The target is 2-hydroxychromene-2-carboxylate isomerase from Pseudomonadota.

Target sequence: MSNYIVQAYWSFRSPYSYLSVARMLSMEREYALEWDLRIVYPLAIRRPGHFTLLRKNPLARPYFMIDSARVAEQLGLPFRRPTPDPIVQDPITLEVAEEQPYIRHLTHLGIEAVRRGCGLAFIDEISRLLWSGAVNDWHQDGHLEAAAKRAGLDLADMERTIAVDSALHEAIIESNHEALRSAGHWGVPTFAFEGEAFFGQDRLDTLLWSLRQHGMPTRNTLKS

Starting binder sequence: GETDAEYRERAIAKVRRDLEESLEELRQEYPEALRIFAENGPEALLRSFFPGMSEEEITADNLEEVMELLENYPIRIAQVESHLDALEQ

Modelled complex:
């Protein structure tokens, strides 16, 4: 029996994407499941009109900040917003800058990590670097290199590849954006199996239930 | 295994196919959405995107969102075209 393949649309700047990784890892270990990891840019970049509509509600951002911290506490996960923010934006108007060196670099590294077969390990290490509060200035002092090494990756080699292949990486990211739209959702994390989408970190258990109803075995009972 | 050159060839071919399919979809959807809006207005457009929507769900916020969706078609088409062009270099 081959693994059940589930698409996972995921972003480095999404707090709920960070909050989903531990469960994704445990599900991959326990069940005959394989994540087809589809890294995307944050909503503010890939759908700026949609982001503008969300900004018109002055209560949405405060709720989102409270809720993500609350979910982290429920899950027993450390949680502090990254410093610096991977997105360059005005802190008052929330206008997104045209130049995005941090999130673009992280996203390209993520695409390359997936190519190298280390995508899940990479997003685990990097999202914890960004969101756990373990360091300040995640982008300095060799933190990225150390995190990549813990994921089994050579950061310097990856950076050489993404510098050469930047147009290909951008096209893959855009194709991930379009695939997410076709799956029927705009947000991340989103998990898709055979055309059905499950939006949110809090839908992972519903996804698991659905996969089990479709016959997905645990790895301890797997026979080929 | 697959060499770097073999990977690039396969990845470019796959992503070009995926983006060309997306572009075809967008180019078919946009003129139809424009026609519905022009002939029947934004409520009809909203119902065409979300057919099960009740009368109570036709709100100013939802009408504004559907207009944002309509306005996004040329932007998305141009983005997909730009990525396809960049792959040819």
């Amino acid at each position: 029996m081959s693994n059940y393949i589930v698409q996972a649309y995921w972003s480095f700047r999404s707090p709920y994407s960070y909050l989903s990784v531990a469960r994704m890892l445990s599900m991959e270990r326990e069940y005959a499941l394989e994540w087809d990891l589809r890294i995307v840019y944050p909503l503010a970049i890939r759908r700026p009109g949609h982001f503008t509509l969300l900004r018109k509600n002055p209560l949405a951002r405060p709720y989102f900040m409270i809720d993500s911290a609350r979910v982290a506490e429920q899950l027993g996960l450390p949680f502090r917003r990254p410093t610096p923010d991977p997105i360059v934006q005005d802190p008052i108007t929330l206008e997104v800058a045209e130049e995005q060196p941090y999130i673009r670099h992280l996203t390209h590294l993520g695409i390359e990590a997936v190519r190298r077969g280390c995508g899940l390990a990479f997003i685990d290490e990097i999202s914890r670097l960004l969101w756990s509060g373990a360091v300040n200035d995640w982008h300095q002092d060799g933190h990225l290199e150390a995190a990549a090494k813990r994921a089994g990756l050579d950061l310097a080699d990856m950076e050489r590849t993404i510098a050469v292949d930047s147009a290909l990486h951008e096209a893959i990211i855009e194709s991930n954006h379009e695939a997410l739209r076709s799956a029927g959702h705009w947000g991340v994390p989103t998990f898709a199996f055979e055309g059905e989408a499950f939006f949110g970190q809090d839908r992972l258990d519903t996804l698991l239930w659905s996969l089990r109803q479709h016959g997905m075995p645990t790895r301890n009972t797997l026979k080929s | 295994g697959e060499t770097d050159a073999e990977y690039r060839e396969r990845a470019i071919a796959k992503v070009r196919r995926d983006l060309e399919e997306s572009l075809e979809e967008l180019r078919q959807e946009y003129p139809e959405a424009l026609r519905i809006f022009a002939e029947n207005g934004p409520e009809a457009l909203l119902r065409s995107f979300f057919p099960g929507m009740s009368e109570e769900e036709i709100t100013a916020d939802n009408l504004e969102e559907v207009m944002e969706l309509l306005e996004n078609y040329p932007i998305r088409i141009a983005q997909v075209e730009s990525h396809l062009d960049a792959l040819e270099q």

All structures and binding effects described here are computed, and it would take experiments to confirm them.

The first trial changes the starting binder with E65L, which is predicted to weaken binding sharply. E65, on the binder's fourth helix, hydrogen-bonds to the target's H50 and rests against both H50 and L53. Leucine keeps some bulk but has no polar tip, so this spot may prefer a polar side chain. The variant has no reliable modelled placement, which leaves the cause uncertain.

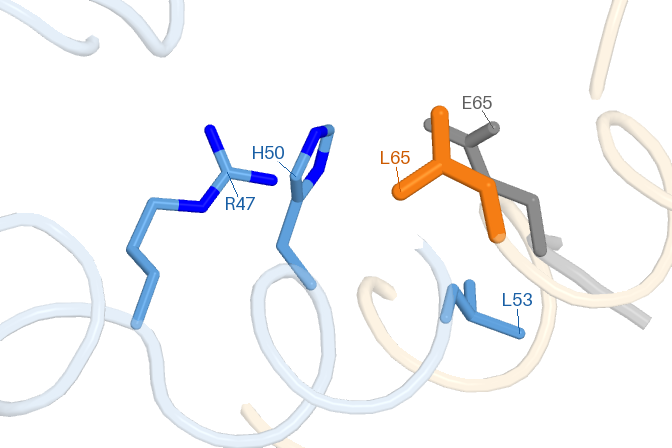
E65L near the target's R47, H50 and L53, with the old side chain in gray, the new one in orange and target residues in blue. Only one of the repeated predictions is pictured each time, with dashes for its possible hydrogen bonds; the text counts only contacts that most of the models share.

Next come V15A and A86V, together expected to give a much weaker binder, one that cannot be placed with confidence. V15, on the binder's first helix, sits against the target's A171 and I172, while A86 only grazes the target's A167. Alanine could leave a hollow, or valine could crowd a small space; the pairing hides which matters.

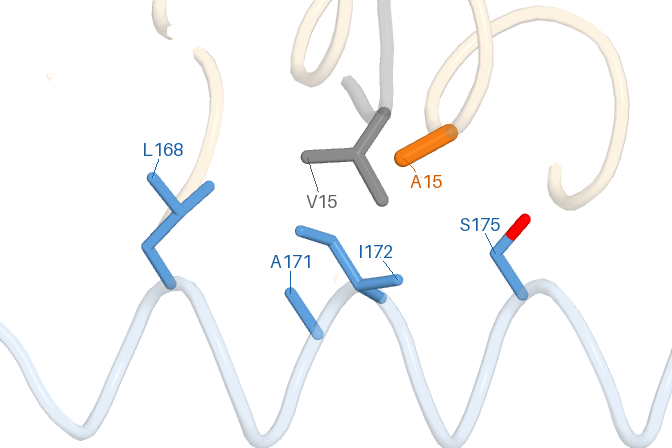
V15A beside the target's L168, A171, I172 and S175.

Pairing I12Y with D18T on the first helix is predicted to weaken binding greatly. In the template, the best design so far, I12 leans on the target's L168 and D18 just brushes its S175. A tyrosine ring may be too bulky, and threonine suits helices poorly, but no dependable complex emerges to support either idea.

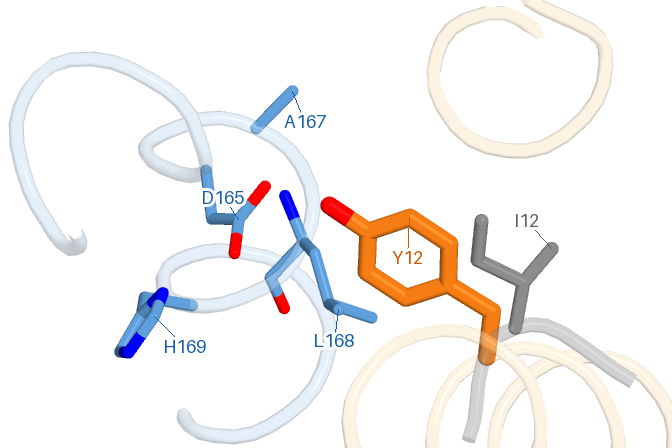
I12Y, overlaid on the earlier design's pose, near the target's D165, A167, L168 and H169.

V15T alone is expected to make a far weaker binder, again without a settled pose. Threonine has nearly the shape of valine but trades a methyl group for a hydroxyl. That suggests the patch formed by the target's A171 and I172 needs a nonpolar partner as well as a good fit.

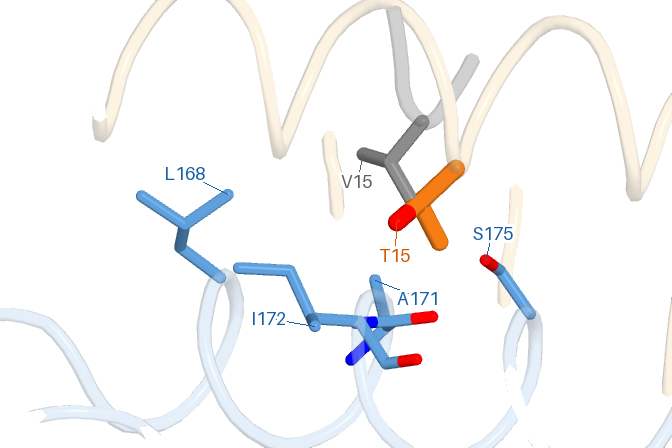
V15T, overlaid on the earlier design's pose, facing the target's L168, A171, I172 and S175.

With R76Y, binding is predicted to weaken severely, and the binder's position becomes uncertain. R76 reaches from the fourth helix to form a salt bridge with the target's E178. Tyrosine is neutral and less flexible, so losing that charge pairing is a plausible cause.

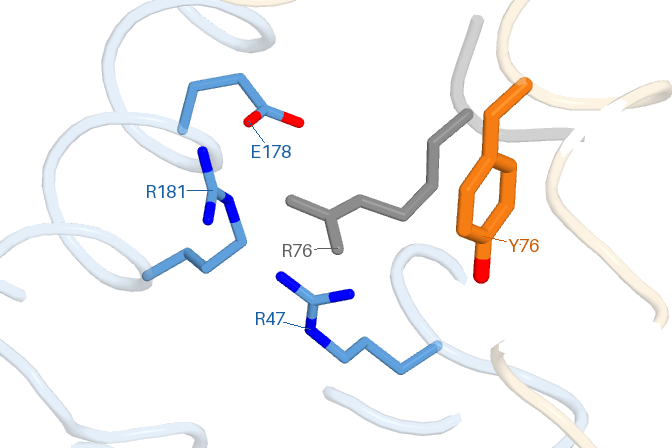
R76Y, overlaid on the earlier design's pose, among the target's R47, E178 and R181.

H83N, near the end of the fourth helix, is predicted to strengthen binding. The histidine lies against the target's E170, A171 and E174. Asparagine stays in touch with A171 and E174 and adds a hydrogen bond to the backbone of A171. That bond may contribute, or a smaller side chain may simply sit more comfortably than the ring. N83 joins the template.

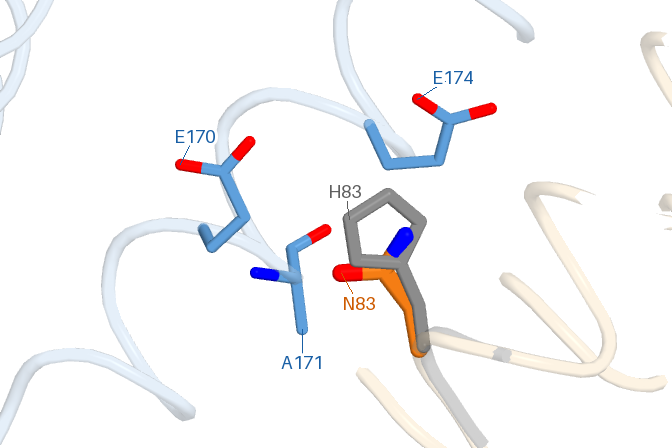
H83N next to the target's E170, A171 and E174.

Adding S22A and L26I on the first helix is expected to yield a stronger binder. A22 meets the target's E178 as serine did, while position 26 gives up contact with the target's R181 and only skims E178. The binder's E29 and R76 lose salt bridges to R181 and E174 respectively, and R76 moves near the like-charged R181. These contacts do not explain the gain, though alanine's preference for helices might help. Both changes are kept.

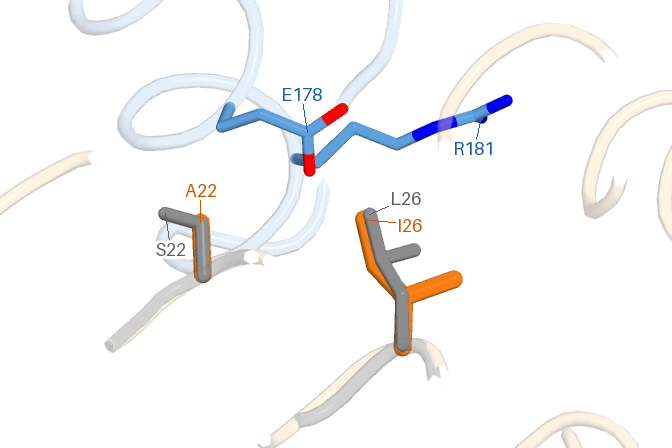
S22A and L26I alongside the target's E178 and R181.

The next trial combines D61L and N72D, and is predicted to strengthen binding. D61, in a binder loop, has no lasting contact, whereas leucine finds a nonpolar partner in the target's L53. On the fourth helix, N72 hardly reaches the target's R47. Aspartate settles against R47 and G49, hydrogen-bonding to the backbone of G49 and H50 and to the H50 side chain.

Around them, the binder's F49 gains contact with H50 and its E29 recovers the salt bridge to R181, while its E65 gives up polar links to R47 and H50. Either change could account for the improvement, and both enter the template.

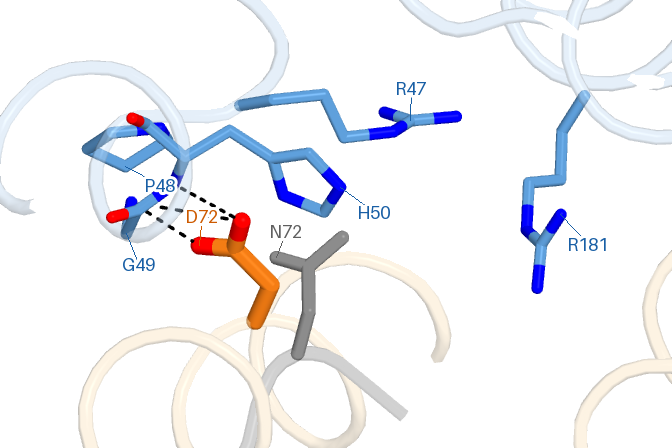
N72D beside the target's R47, P48, G49, H50 and R181.

L19E with E25W is expected to be a much weaker binder, with no trustworthy pose. On the first helix, L19 nestles against the target's A171, E174 and S175, and E25 hydrogen-bonds to its S182. Glutamate at 19 would put a negative charge beside E174, and tryptophan at 25 would probably disrupt the hydrogen bond. Either could be responsible.

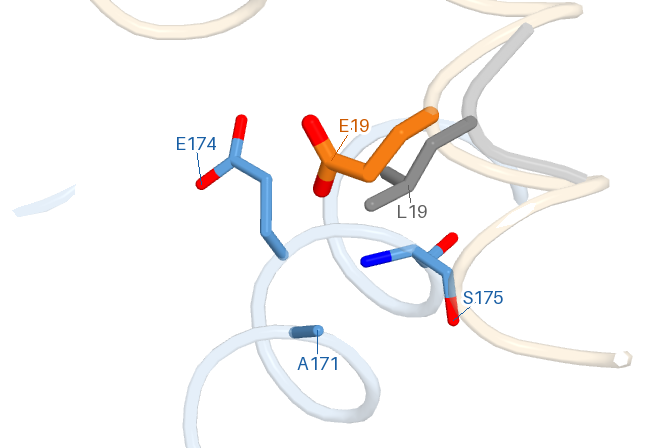
L19E, overlaid on the earlier design's pose, near the target's A171, E174 and S175.

Tried alone, L19W is predicted to weaken binding drastically, leaving no clear placement on the target. Tryptophan is hydrophobic like leucine, but its rigid double ring probably cannot fit the space against the target's A171, E174 and S175.

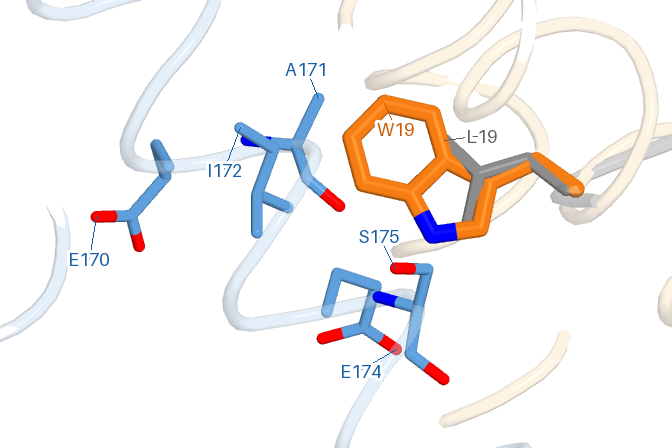
L19W, overlaid on the earlier design's pose, against the target's E170, A171, I172, E174 and S175.

D4E and V80K together are predicted to weaken binding. At the start of the first helix, E4 preserves the salt bridge that D4 makes with the target's R115. On the fourth, V80 touches the target's E174, and lysine forms salt bridges with both E174 and E178. However, the binder's E25, I26 and F49 lose their contacts with S182, E178 and H50. The new charge pairs may not make up for those losses, so the template stands.

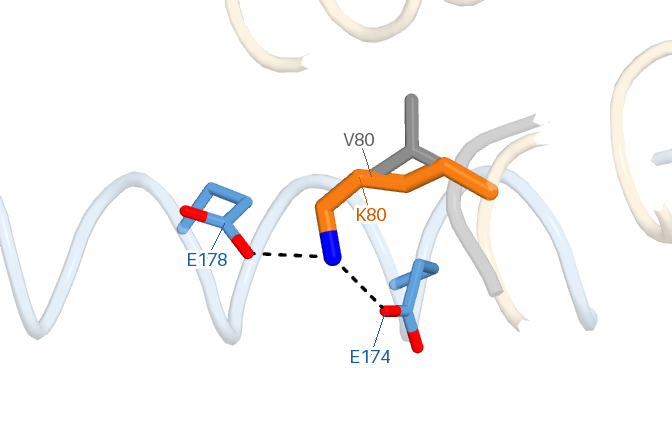
V80K beside the target's E174 and E178.

Combining D4N with L87R is expected to give a far weaker binder, whose pose is unresolved. Asparagine removes the charge that pairs D4 with the target's R115. Arginine brings a charge to the end of the fourth helix, where L87 covers the target's nonpolar L168 and A171. That mismatch is a reasonable suspect, though this trial cannot separate the changes.

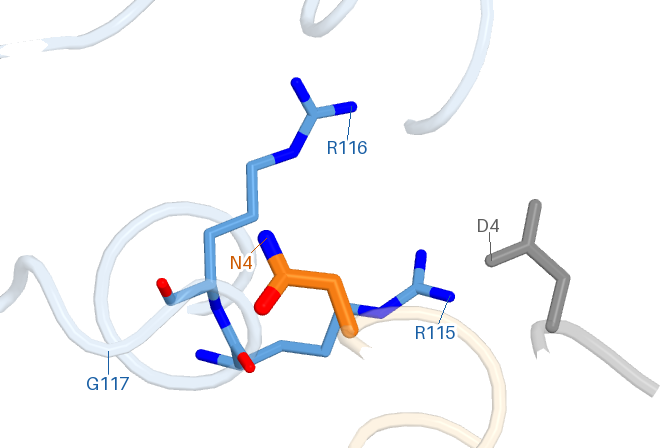
D4N, overlaid on the earlier design's pose, near the target's R115, R116 and G117.

T59G with N83L is predicted to leave binding about the same. Position 59, on the binder's third helix, makes no steady contact either way, although the binder's E56 and A60 now reach the target's L59. Leucine at 83 lies against the target's E170, A171 and E174 like the template's asparagine, but lacks its backbone hydrogen bond. That bond may be dispensable, unless the new contacts compensate. Neither change is kept.

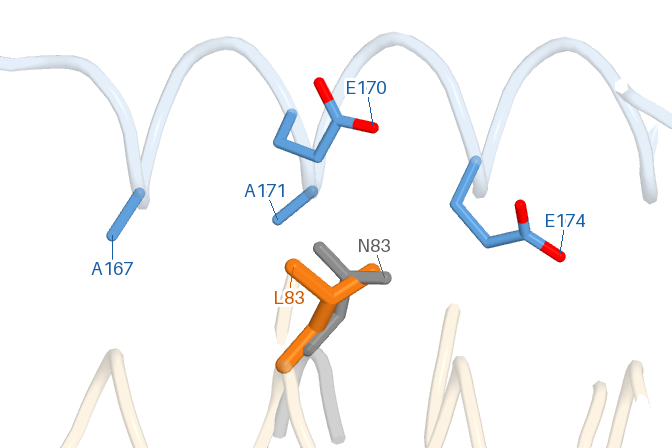
N83L next to the target's A167, E170, A171 and E174.

L19I is predicted to weaken binding by a wide margin. Isoleucine still touches the target's E174 and S175 but loses A171. The surroundings shift too: the binder's D18, E25 and I75 gain contacts with S175, R181 and P48, while its E25, I26 and N83 lose S182, E178 and E170. Isoleucine is the same size as leucine but branches closer to the backbone, so shape appears decisive here.

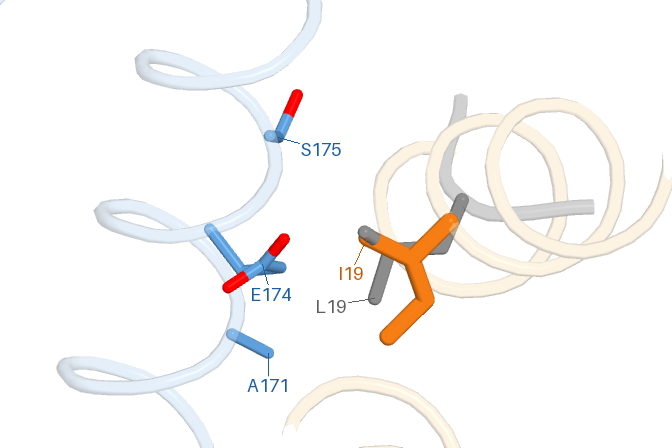
L19I facing the target's A171, E174 and S175.

With I12K, the design is expected to bind about as well as the template, which stays in place. Isoleucine's contact with the target's L168 fades to a light touch with lysine. Close packing here seems optional, so the earlier I12Y and D18T result more likely reflects the ring's bulk or the threonine.

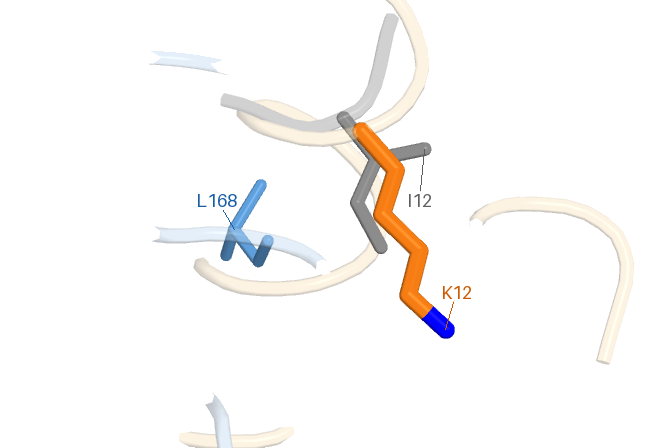
I12K beside the target's L168.

D4S is predicted to make little difference to binding and is not adopted. Serine gives up the salt bridge and scarcely reaches the target's R115. This pairing therefore seems to add little, which points toward L87R as the likelier problem in the trial with D4N.

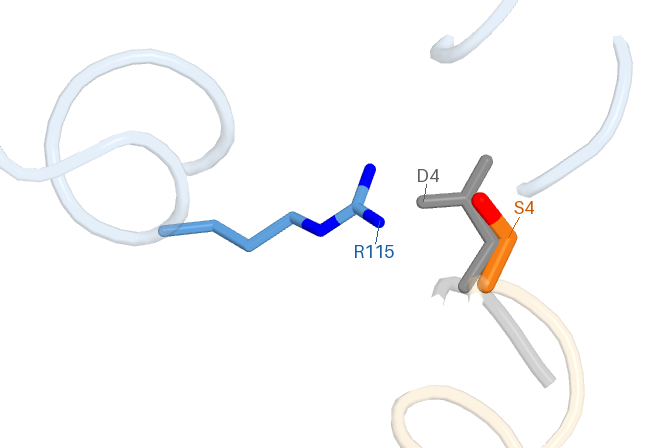
D4S near the target's R115.

N83D is also expected to leave binding roughly unchanged, and asparagine stays. Aspartate keeps contact with the target's A171 but loses the backbone hydrogen bond and sits near the negative E170 and E174. The binder's E29 also loses its salt bridge to R181. The contacts do not explain this tolerance, but they again suggest that the hydrogen bond is not essential.

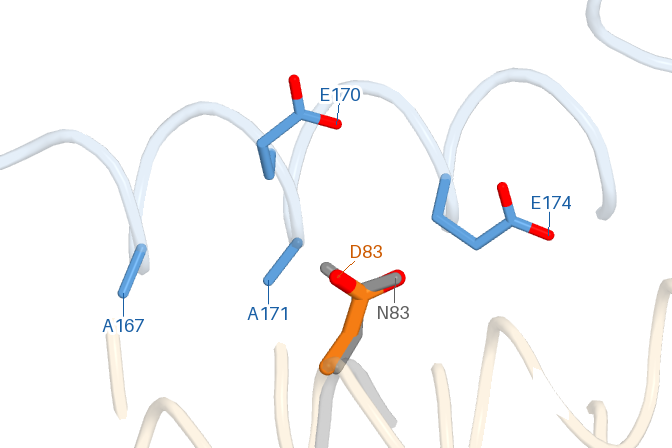
N83D among the target's A167, E170, A171 and E174.

The best design overall carries S22A, L26I, D61L, N72D and H83N. It has a confidently modelled interface and is expected to be a much stronger binder than the starting design.

Final binder sequence: GETDAEYRERAIAKVRRDLEEALEEIRQEYPEALRIFAENGPEALLRSFFPGMSEEEITALNLEEVMELLEDYPIRIAQVESNLDALEQ

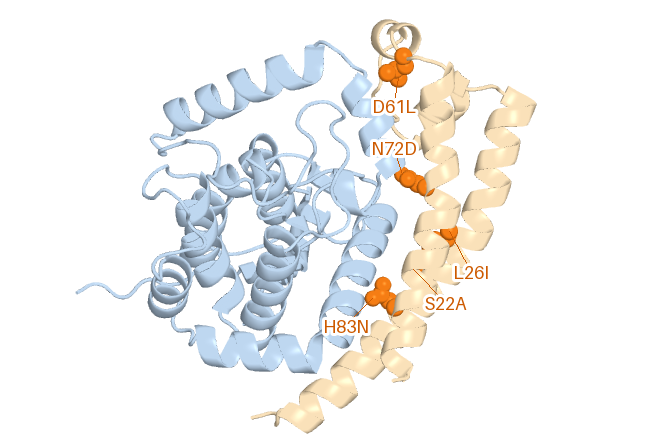
The final complex, with the target in pale blue, the binder in pale orange and side chains that differ from the start as orange spheres.

For this target, the predictions favor closely fitted nonpolar side chains along the helix running through its L168, A171, I172 and S175. The binder's V15 and L19 are the clearest cases, and its L87 probably belongs with them. Beside that strip, they favor keeping R76 opposite the target's E178, and asparagine over histidine at binder position 83, where leucine and aspartate also appear acceptable. A22 and I26 are favored as a pair.

At the target's R47 to L53 stretch, the predictions favor mixed chemistry: the binder's D72 for hydrogen bonds to G49 and H50, combined with its L61 against L53. They also favor retaining the binder's E65, which ends up salt-bridged to the target's K56.

The changes to avoid are a smaller or polar side chain at binder position 15, a different shape or a charge at 19, and leucine at 65 or tyrosine at 76 in place of the charged residues. Positions 4 and 12 have some freedom, and adding salt bridges does not by itself ensure stronger predicted binding.